The target was a tail protein from a viral metagenome, possibly a single domain of it.

Target sequence: MVKSVERRYGWETTSFRNKEGVLHNTRGPAIKTDYGGGQWDRTWYASGLRHRAGGPAEENSDGRQWWYTHGKLHRTDGPAVTFPEGNAVGHQFWIDGVPYTKEAFDLQAALMNLQIA

Starting minibinder sequence: MKQIFIDKLGKDFVDIIVIEDGEVIAERAAVELSEDNILSVSRPRRAGSTEDLSKEEAEEVLEELKKWLKENGKGDIKLKLIE

Structure prediction before any mutation:
């Protein structure tokens, strides 16, 4: 696993890649940036695709969360795109890279929960 | 289909959200405000990456930022794309 550090605009970005050269880390985020002043973000990758089982695949110091499965915005038990309270950009619902209104999402999620996995 | 939202403008950054084809592709750009009220904006960094958006992609973000500034009472600020 190869670690790289890059600095630009006073930001420090650390990335981890497997021997195939794609972003990958089984022990934590595959890429993270320190913006200074307590500001940061971090993103999980598995074999070059944003992905994290049991949690958001991207999060930041402000509480922003993006949920991904195999490179696509995806979450079946809530919004895949979330922000802390008071943000002008609302939560968004995505399943396998397809956006849904909240009403359509609730129906789709209910249908998926009736299926035996 | 591409969606571009401006979240907030800080002292040395602007937070944006660009969603295309089921993924967030950009999240932040570096900024610097001059004494002449010119806000210089870097090409946004591709989300979860060390690469930047293309110049064409960044210009689309700047158009949305311009609208956002006007809506938030900051229409006097002029925008300039770095590089």
């Amino acid at each position: 696993m190869v670690k790289s550090v890059e600095r630009r605009y006073g930001w420090e970005t650390t990335s981890f890649r497997n021997k195939e050269g794609v972003l990958h880390n089984t022990r934590g985020p595959a890429i993270k940036t320190d913006y200074g002043g307590g500001q940061w973000d971090r993103t999980w990758y598995a074999s070059g695709l944003r992905h994290r089982a049991g949690g958001p695949a991207e999060e930041n110091s402000d509480g922003r969360q993006w949920w991904y499965t195999h490179g696509k915005l995806h979450r079946t038990d809530g919004p895949a795109v979330t922000f802390p309270e008071g943000n002008a950009v609302g939560h968004q619902f995505w399943i396998d890279g397809v956006p849904y209104t909240k009403e359509a999402f609730d129906l789709q999620a209910a249908l998926m929960n009736l299926q035996i996995a | 289909m591409k969606q571009i939202f401006i979240d907030k403008l800080g002292k040395d950054f602007v937070d944006i959200i660009v969603i295309e084809d089921g993924e967030v592709i950009a999240e932040r750009a570096a900024v610097e405000l001059s004494e002449d009220n010119i806000l210089s904006v870097s090409r946004p960094r591709r989300a979860g990456s060390t690469e930047d958006l293309s110049k064409e992609e960044a210009e689309e973000v700047l158009e949305e930022l311009k609208k956002w500034l006007k809506e938030n009472g900051k229409g006097d600020i002029k925008l300039k794309l770095i590089e």

Every structure and binding effect described here was predicted by computation, not measured.

The first variant carried V24M, in the binder's third strand. Val24 rested against target Trp66, and its backbone hydrogen-bonded to target Arg50 and Tyr68. Predicted binding was reduced, so the starting design remained the running best. Methionine kept the Trp66 and Tyr68 contacts and reached target Val81 and Phe83, but the Arg50 bond disappeared and binder Ile19 left target Trp94. The longer side chain may have gained its contacts by unseating its neighbors.

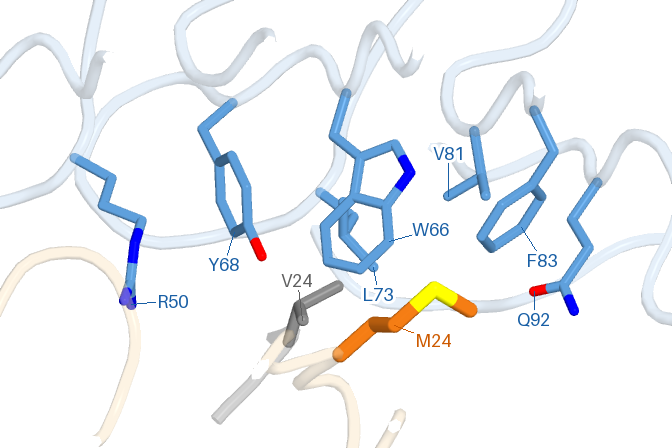
V24M near target Trp66, Tyr68 and Phe83, with the old side chain gray, the new one orange and target residues blue. Each close-up shows one of several predicted models, with close polar atoms joined by dashes; only those that persist from model to model count as bonds in the text.

G22T/G48E/T50R changed three loop residues. Binder Gly22, Gly48 and Thr50 made backbone hydrogen bonds to target Leu73, Tyr45 and Arg8, respectively, and Thr50 also touched target Glu6. The combination was computed to be unfavorable. The new glutamate formed a salt bridge with target Arg50 and the new arginine with target Glu6, yet the binder shifted and all three original bonds were lost. The added charge pairs apparently could not make up for the disturbed fit.

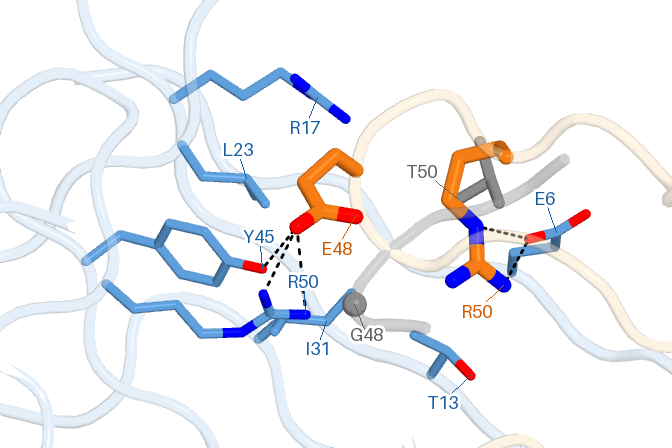
G48E/T50R near target Glu6, Tyr45 and Arg50, with the old binder laid onto the new pose.

In R28G/A47L/E83T, binder Arg28 had lain against target Trp11 and Tyr35, Ala47 had grazed target Tyr45, Arg50 and Glu58, and Glu83 had no steady partner. This variant was expected to be a much weaker binder. It could not be placed reliably on the target. Stripping away the Arg28 side chain was a plausible cause, although the substitutions were not tested separately.

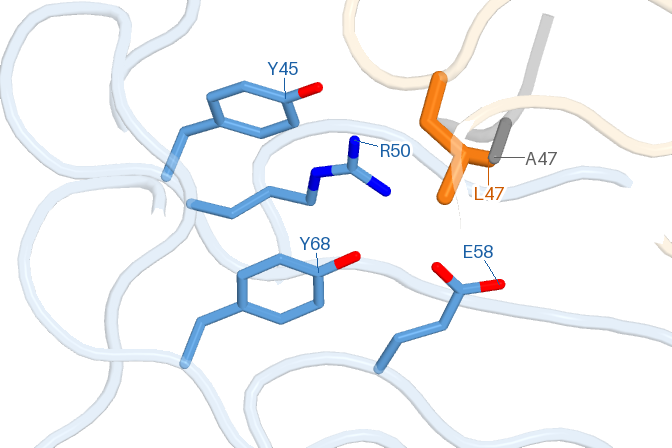
A47L near target Tyr45, Arg50 and Glu58, with the variant laid onto the earlier pose.

R28Y alone exchanged that same third-strand arginine, beside target Trp11 and Tyr35, for an aromatic residue. Predicted binding was greatly reduced, and again no dependable arrangement emerged. Arginine offers a flexible chain and a flat, positive tip that suits aromatic faces, and a rigid, neutral tyrosine probably could not fill that role.

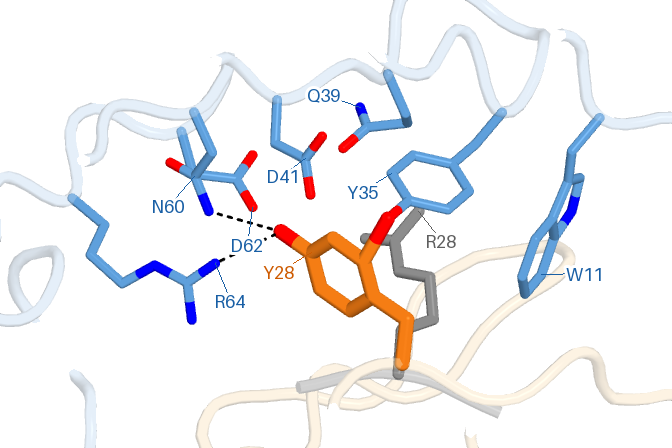
R28Y with target Trp11, Tyr35, Gln39 and Asp41.

Next came G22L/E23W/S49M. Binder Gly22 shared a backbone hydrogen bond with target Leu73, Glu23 paired with target Arg50 and touched Tyr68, and Ser49 brushed target Ile31. Predicted binding was essentially unchanged, and the starting design was kept. In a shifted pose, the leucine met target Trp94 and Pro99 and the tryptophan met target Tyr68 and Leu73, while binder Phe5, Ile17 and Ile19 each lost a hydrophobic contact. Gains and losses seemed to cancel.

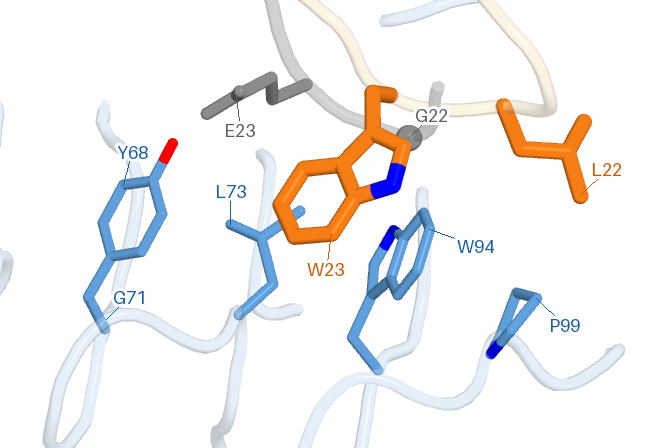
G22L/E23W near target Tyr68, Leu73 and Trp94, with the old binder laid onto the new pose.

K11D/A26S/T50V altered two binder residues without steady contacts, Lys11 and Ala26, along with Thr50, which touched target Glu6 and bonded to Arg8. Predicted binding was improved, and this variant became the running best. Asp11 and Ser26 found no steady partners, and the valine only skimmed target Glu6, Thr13, Arg17 and Ile31. Target Arg64 switched its salt bridge from binder Glu27 to Asp7. That rearrangement may have helped, but no single substitution could be credited.

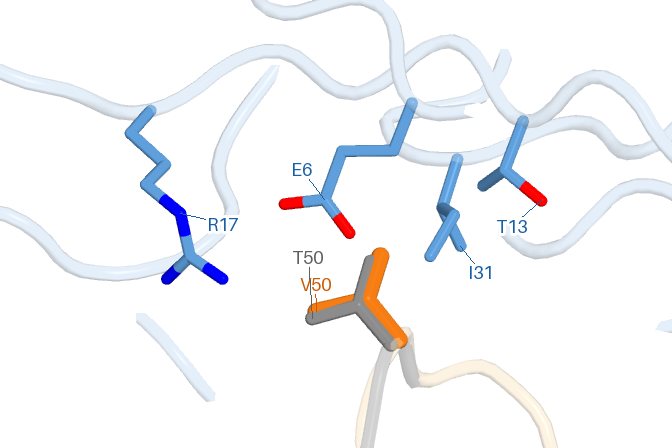
T50V with target Glu6, Thr13, Arg17 and Ile31.

F5W/R28Y/A47Q was built on this new background. Binder Phe5 touched target Val89, Arg28 lay on target Trp11 and Tyr35 while hydrogen-bonding to Gln39, and Ala47 grazed target Arg50 and Glu58. The set was computed to be strongly unfavorable. The tryptophan scarcely reached target Gln92, and the other two new residues held no steady contact. Its earlier result made R28Y the leading suspect.

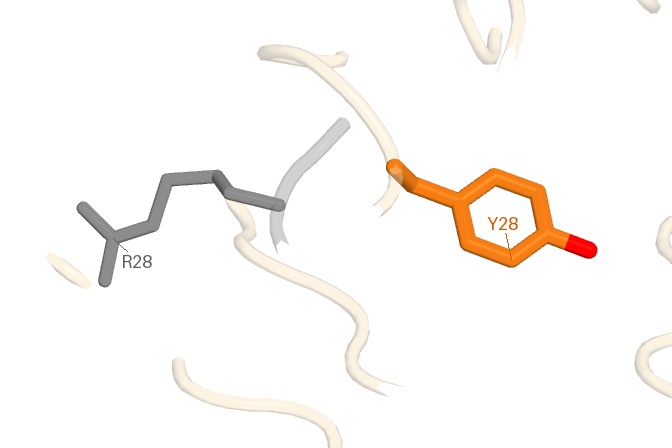
R28Y, with the old binder laid onto the new pose and no target residues drawn.

M1S/D7P/G48P replaced the binder's uninvolved Met1, the first-strand Asp7 that paired with target Arg64, and the loop Gly48 that bonded to target Tyr45. A much weaker binder was expected. Pro7 made only glancing contact, and Pro48 leaned on Tyr45 without the hydrogen bond. Proline lacks an amide hydrogen and restricts the backbone, so either site could have suffered.

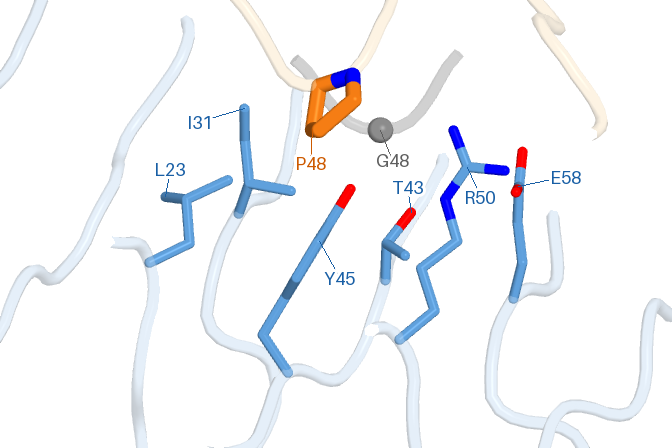
G48P with target Leu23, Ile31, Thr43 and Tyr45.

In E23V/A29D/R45H, binder Glu23 had lightly touched target Tyr68, Gly71 and Leu73, Ala29 had brushed target Trp11, and Arg45 had sat near the similarly charged target Arg8. Predicted binding was sharply reduced. With no reliable placement there were no new contacts to interpret, but any relief of charge repulsion was evidently outweighed.

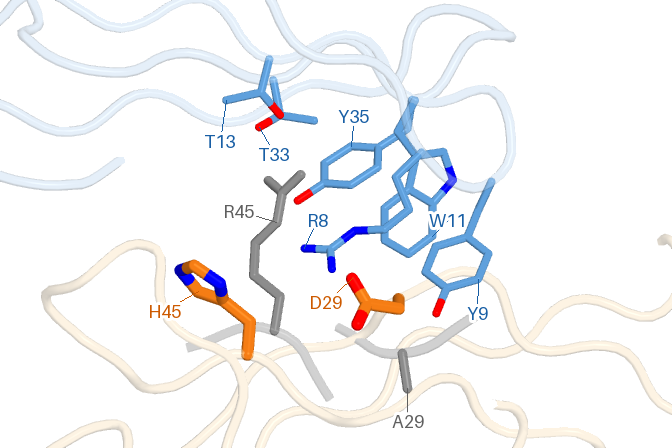
A29D/R45H near target Arg8, Tyr9 and Trp11, with the variant laid onto the earlier pose.

E27Y changed a third-strand glutamate that had no steady target contact in the running best. The substitution was computed to be favorable and was carried forward. Tyr27 had no steady partner either, so its effect was probably indirect. The backbone of binder Gly22 gained a bond to target Gln92, Glu23 settled against target Leu73 and Val24 against target Phe83, while Phe5 left target Val89. In the starting design Glu27 had lain near target Asp41 and Glu58, so removing its charge may have let the strand sit more comfortably.

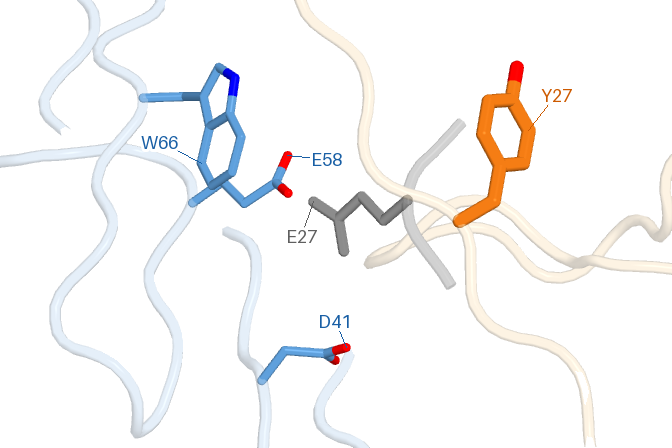
E27Y with target Asp41, Glu58 and Trp66.

D21Q, made on the updated running best, replaced a loop aspartate that only grazed target Trp94. It left predicted binding about the same and was not kept. Glutamine grazed the same residue, suggesting that this peripheral side chain contributed little.

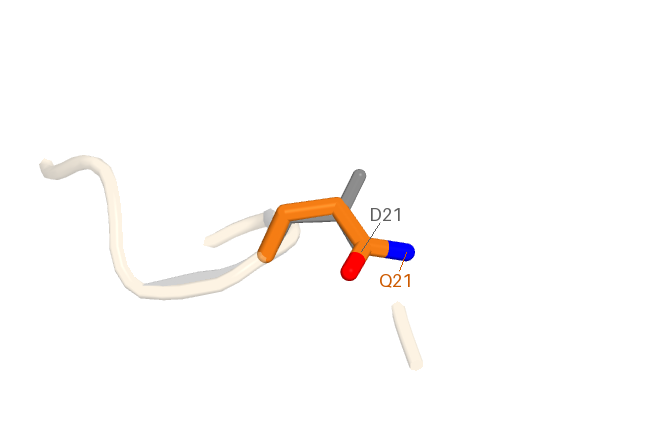
D21Q, with no target residue near enough to be drawn.

R45K preserved the charge of a loop arginine that now formed a salt bridge with target Glu6 and lay against target Arg8. Predicted binding was reduced. Lysine lost the bridge and made only light contact with target Arg8, Thr13, Thr33 and Tyr35. Charge alone seemed insufficient here, perhaps because arginine's flat guanidinium group can both bond to a carboxylate and stack on another arginine.

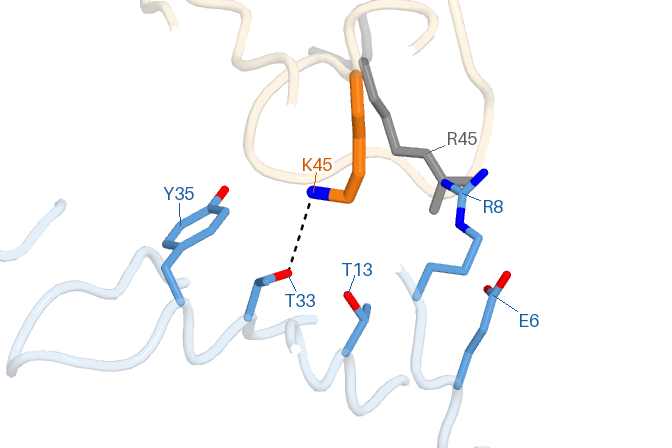
R45K with target Glu6, Arg8, Thr13 and Tyr35.

F5E/V24Q/R45Q involved binder Phe5, by now without a steady contact, Val24, which touched target Phe83 and Val89 and bonded through its backbone to Trp66, and Arg45, the partner of target Glu6. Together they were computed to be highly unfavorable. Gln24 kept the Trp66 bond but traded target Phe83 for Gln92, and Gln45 lost the salt bridge. Binder Ala47 and Gly48 also lost their bonds to target Arg50 and Tyr45. A polar group in a hydrophobic site and a loosened loop could both have contributed.

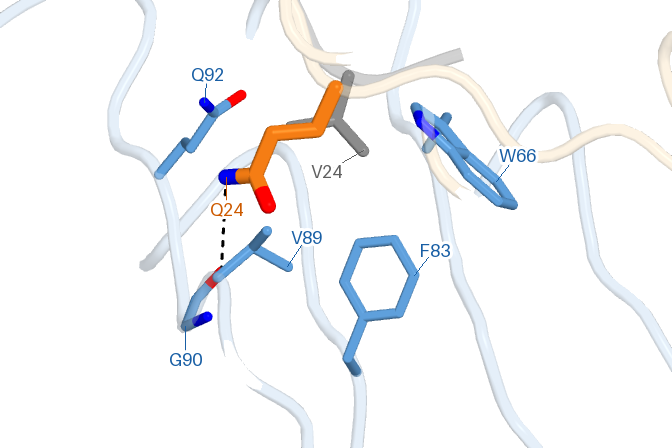
V24Q with target Trp66, Phe83, Val89 and Gln92.

R46Y replaced a loop arginine that hydrogen-bonded to target Tyr68 and lay against target Arg50 despite their like charges. The variant was expected to be a weaker binder. Tyrosine hydrogen-bonded to target Arg50 and Glu58, but the Tyr68 bond was gone, as was the backbone bond from binder Ala47 to Arg50. The original network was probably worth more than the apparent repulsion cost.

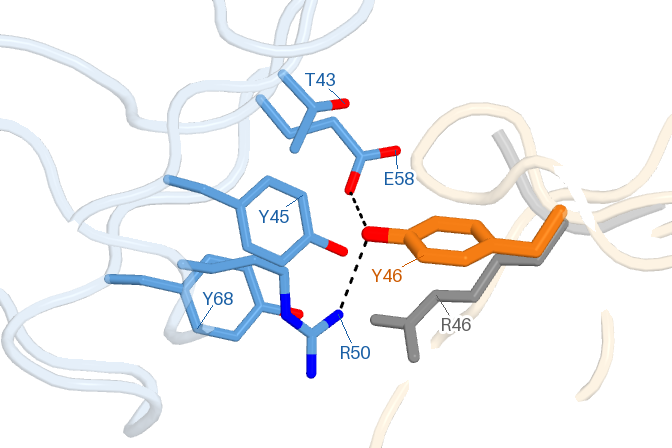
R46Y with target Arg50, Glu58 and Tyr68.

A29P put proline in the third strand, where alanine had just reached target Trp11. Predicted binding was greatly reduced. Proline made the same faint contact, but the binder shifted. Despite new contacts elsewhere, binder Gly22, Glu23 and Val24 lost their links to target Gln92, Leu73 and Trp66, respectively. Proline likely distorted the strand that positioned them.

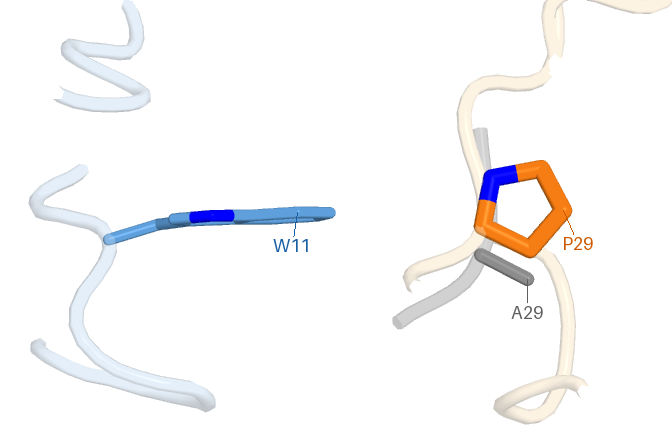
A29P beside target Trp11.

R45P returned to the loop arginine that paired with target Glu6 and rested on target Arg8. The result was expected to be a far weaker binder. Proline held no steady contact, and the losses spread, with binder Gly22, Glu23 and Val24 parting from target Gln92, Leu73 and Phe83, respectively. Removing the salt bridge while stiffening the loop probably changed how the rest of the interface was seated.

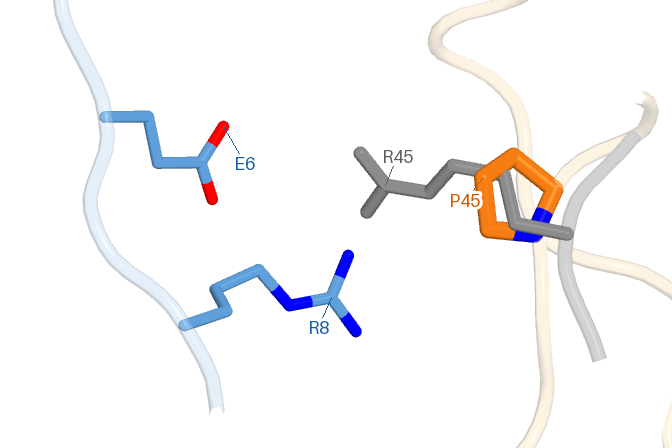
R45P with target Glu6 and Arg8.

In I17Y/A29M/S49Y, the binder's second-strand Ile17 had rested on target Phe83, Ala29 had brushed target Trp11, and Ser49 had skimmed target Ile31 and Arg50. The trio was computed to be very unfavorable. Tyr17 kept Phe83 and added target Arg64 and Trp66, while the other two new residues stayed marginal. Binder residues 22 to 24 lost the same links as with A29P, possibly because the added bulk displaced that segment.

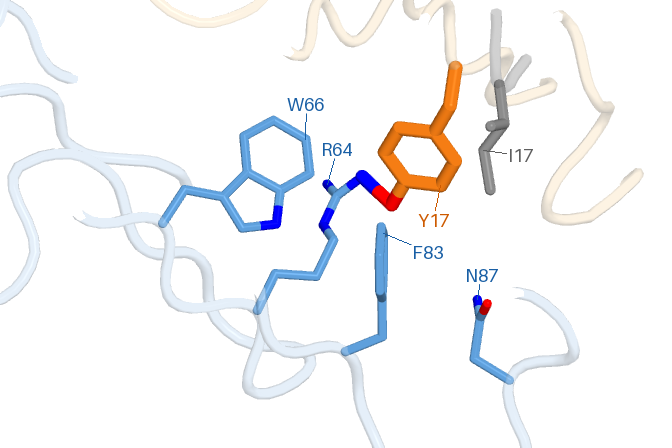
I17Y with target Arg64, Trp66, Phe83 and Asn87.

D7F exchanged the first-strand aspartate that formed a salt bridge with target Arg64 for phenylalanine. Predicted binding was reduced, and the running best stood. The ring lay against target Phe83 and Glu85, and binder Asp15 took over as the partner of Arg64. Neither the new contacts nor the replacement bridge appeared to be worth as much as the original charge pair.

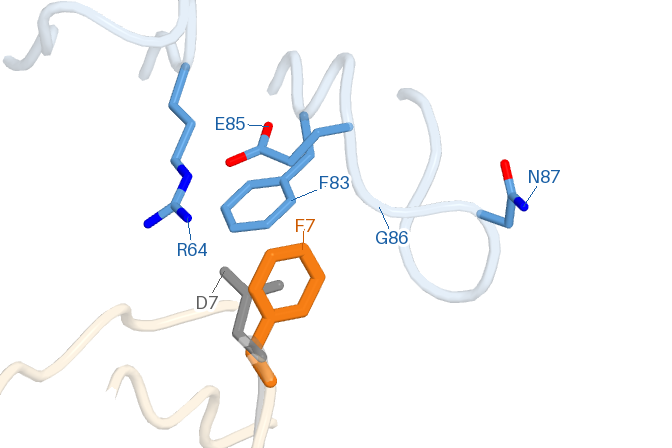
D7F with target Arg64, Phe83 and Glu85.

The best design overall carried K11D/A26S/E27Y/T50V. It was expected to be a much stronger binder than the starting design, and its interface was predicted with confidence.

Final minibinder sequence: MKQIFIDKLGDDFVDIIVIEDGEVISYRAAVELSEDNILSVSRPRRAGSVEDLSKEEAEEVLEELKKWLKENGKGDIKLKLIE

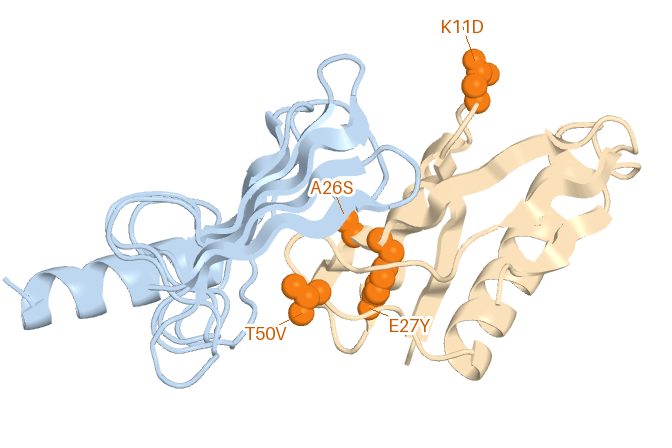
The whole final complex, with the target pale blue, the binder pale orange and the side chains that differ from the start shown as orange spheres.

The predictions favored a binder that covered the target's aromatic surface with modest hydrophobic side chains. Binder Ile17 and Val24 lay on target Phe83, with Val24 also reaching target Val89, while the small Ser26 met target Trp66 and Ala30 met target Tyr9 and Trp11. Backbone hydrogen bonds from binder Gly22, Val24, Ala47 and Gly48 appeared to hold this fit in place. Arginine was preferred at three binder positions: 28 against target Trp11 and Tyr35, 45 beside target Glu6 and Arg8, and 46 beside target Arg50 and Tyr68. Every variant that replaced one of them had reduced predicted binding, even with lysine at 45. Aspartate suited binder position 7, opposite target Arg64, and neutral tyrosine was preferred to glutamate at 27.

The predictions argued against proline at binder positions 29 and 45, against a longer side chain at 24 and, less certainly because they came in combinations, against replacing the small residues at 47 and 48. Extra bulk or new charge pairs were not favored when they came at the cost of existing backbone hydrogen bonds.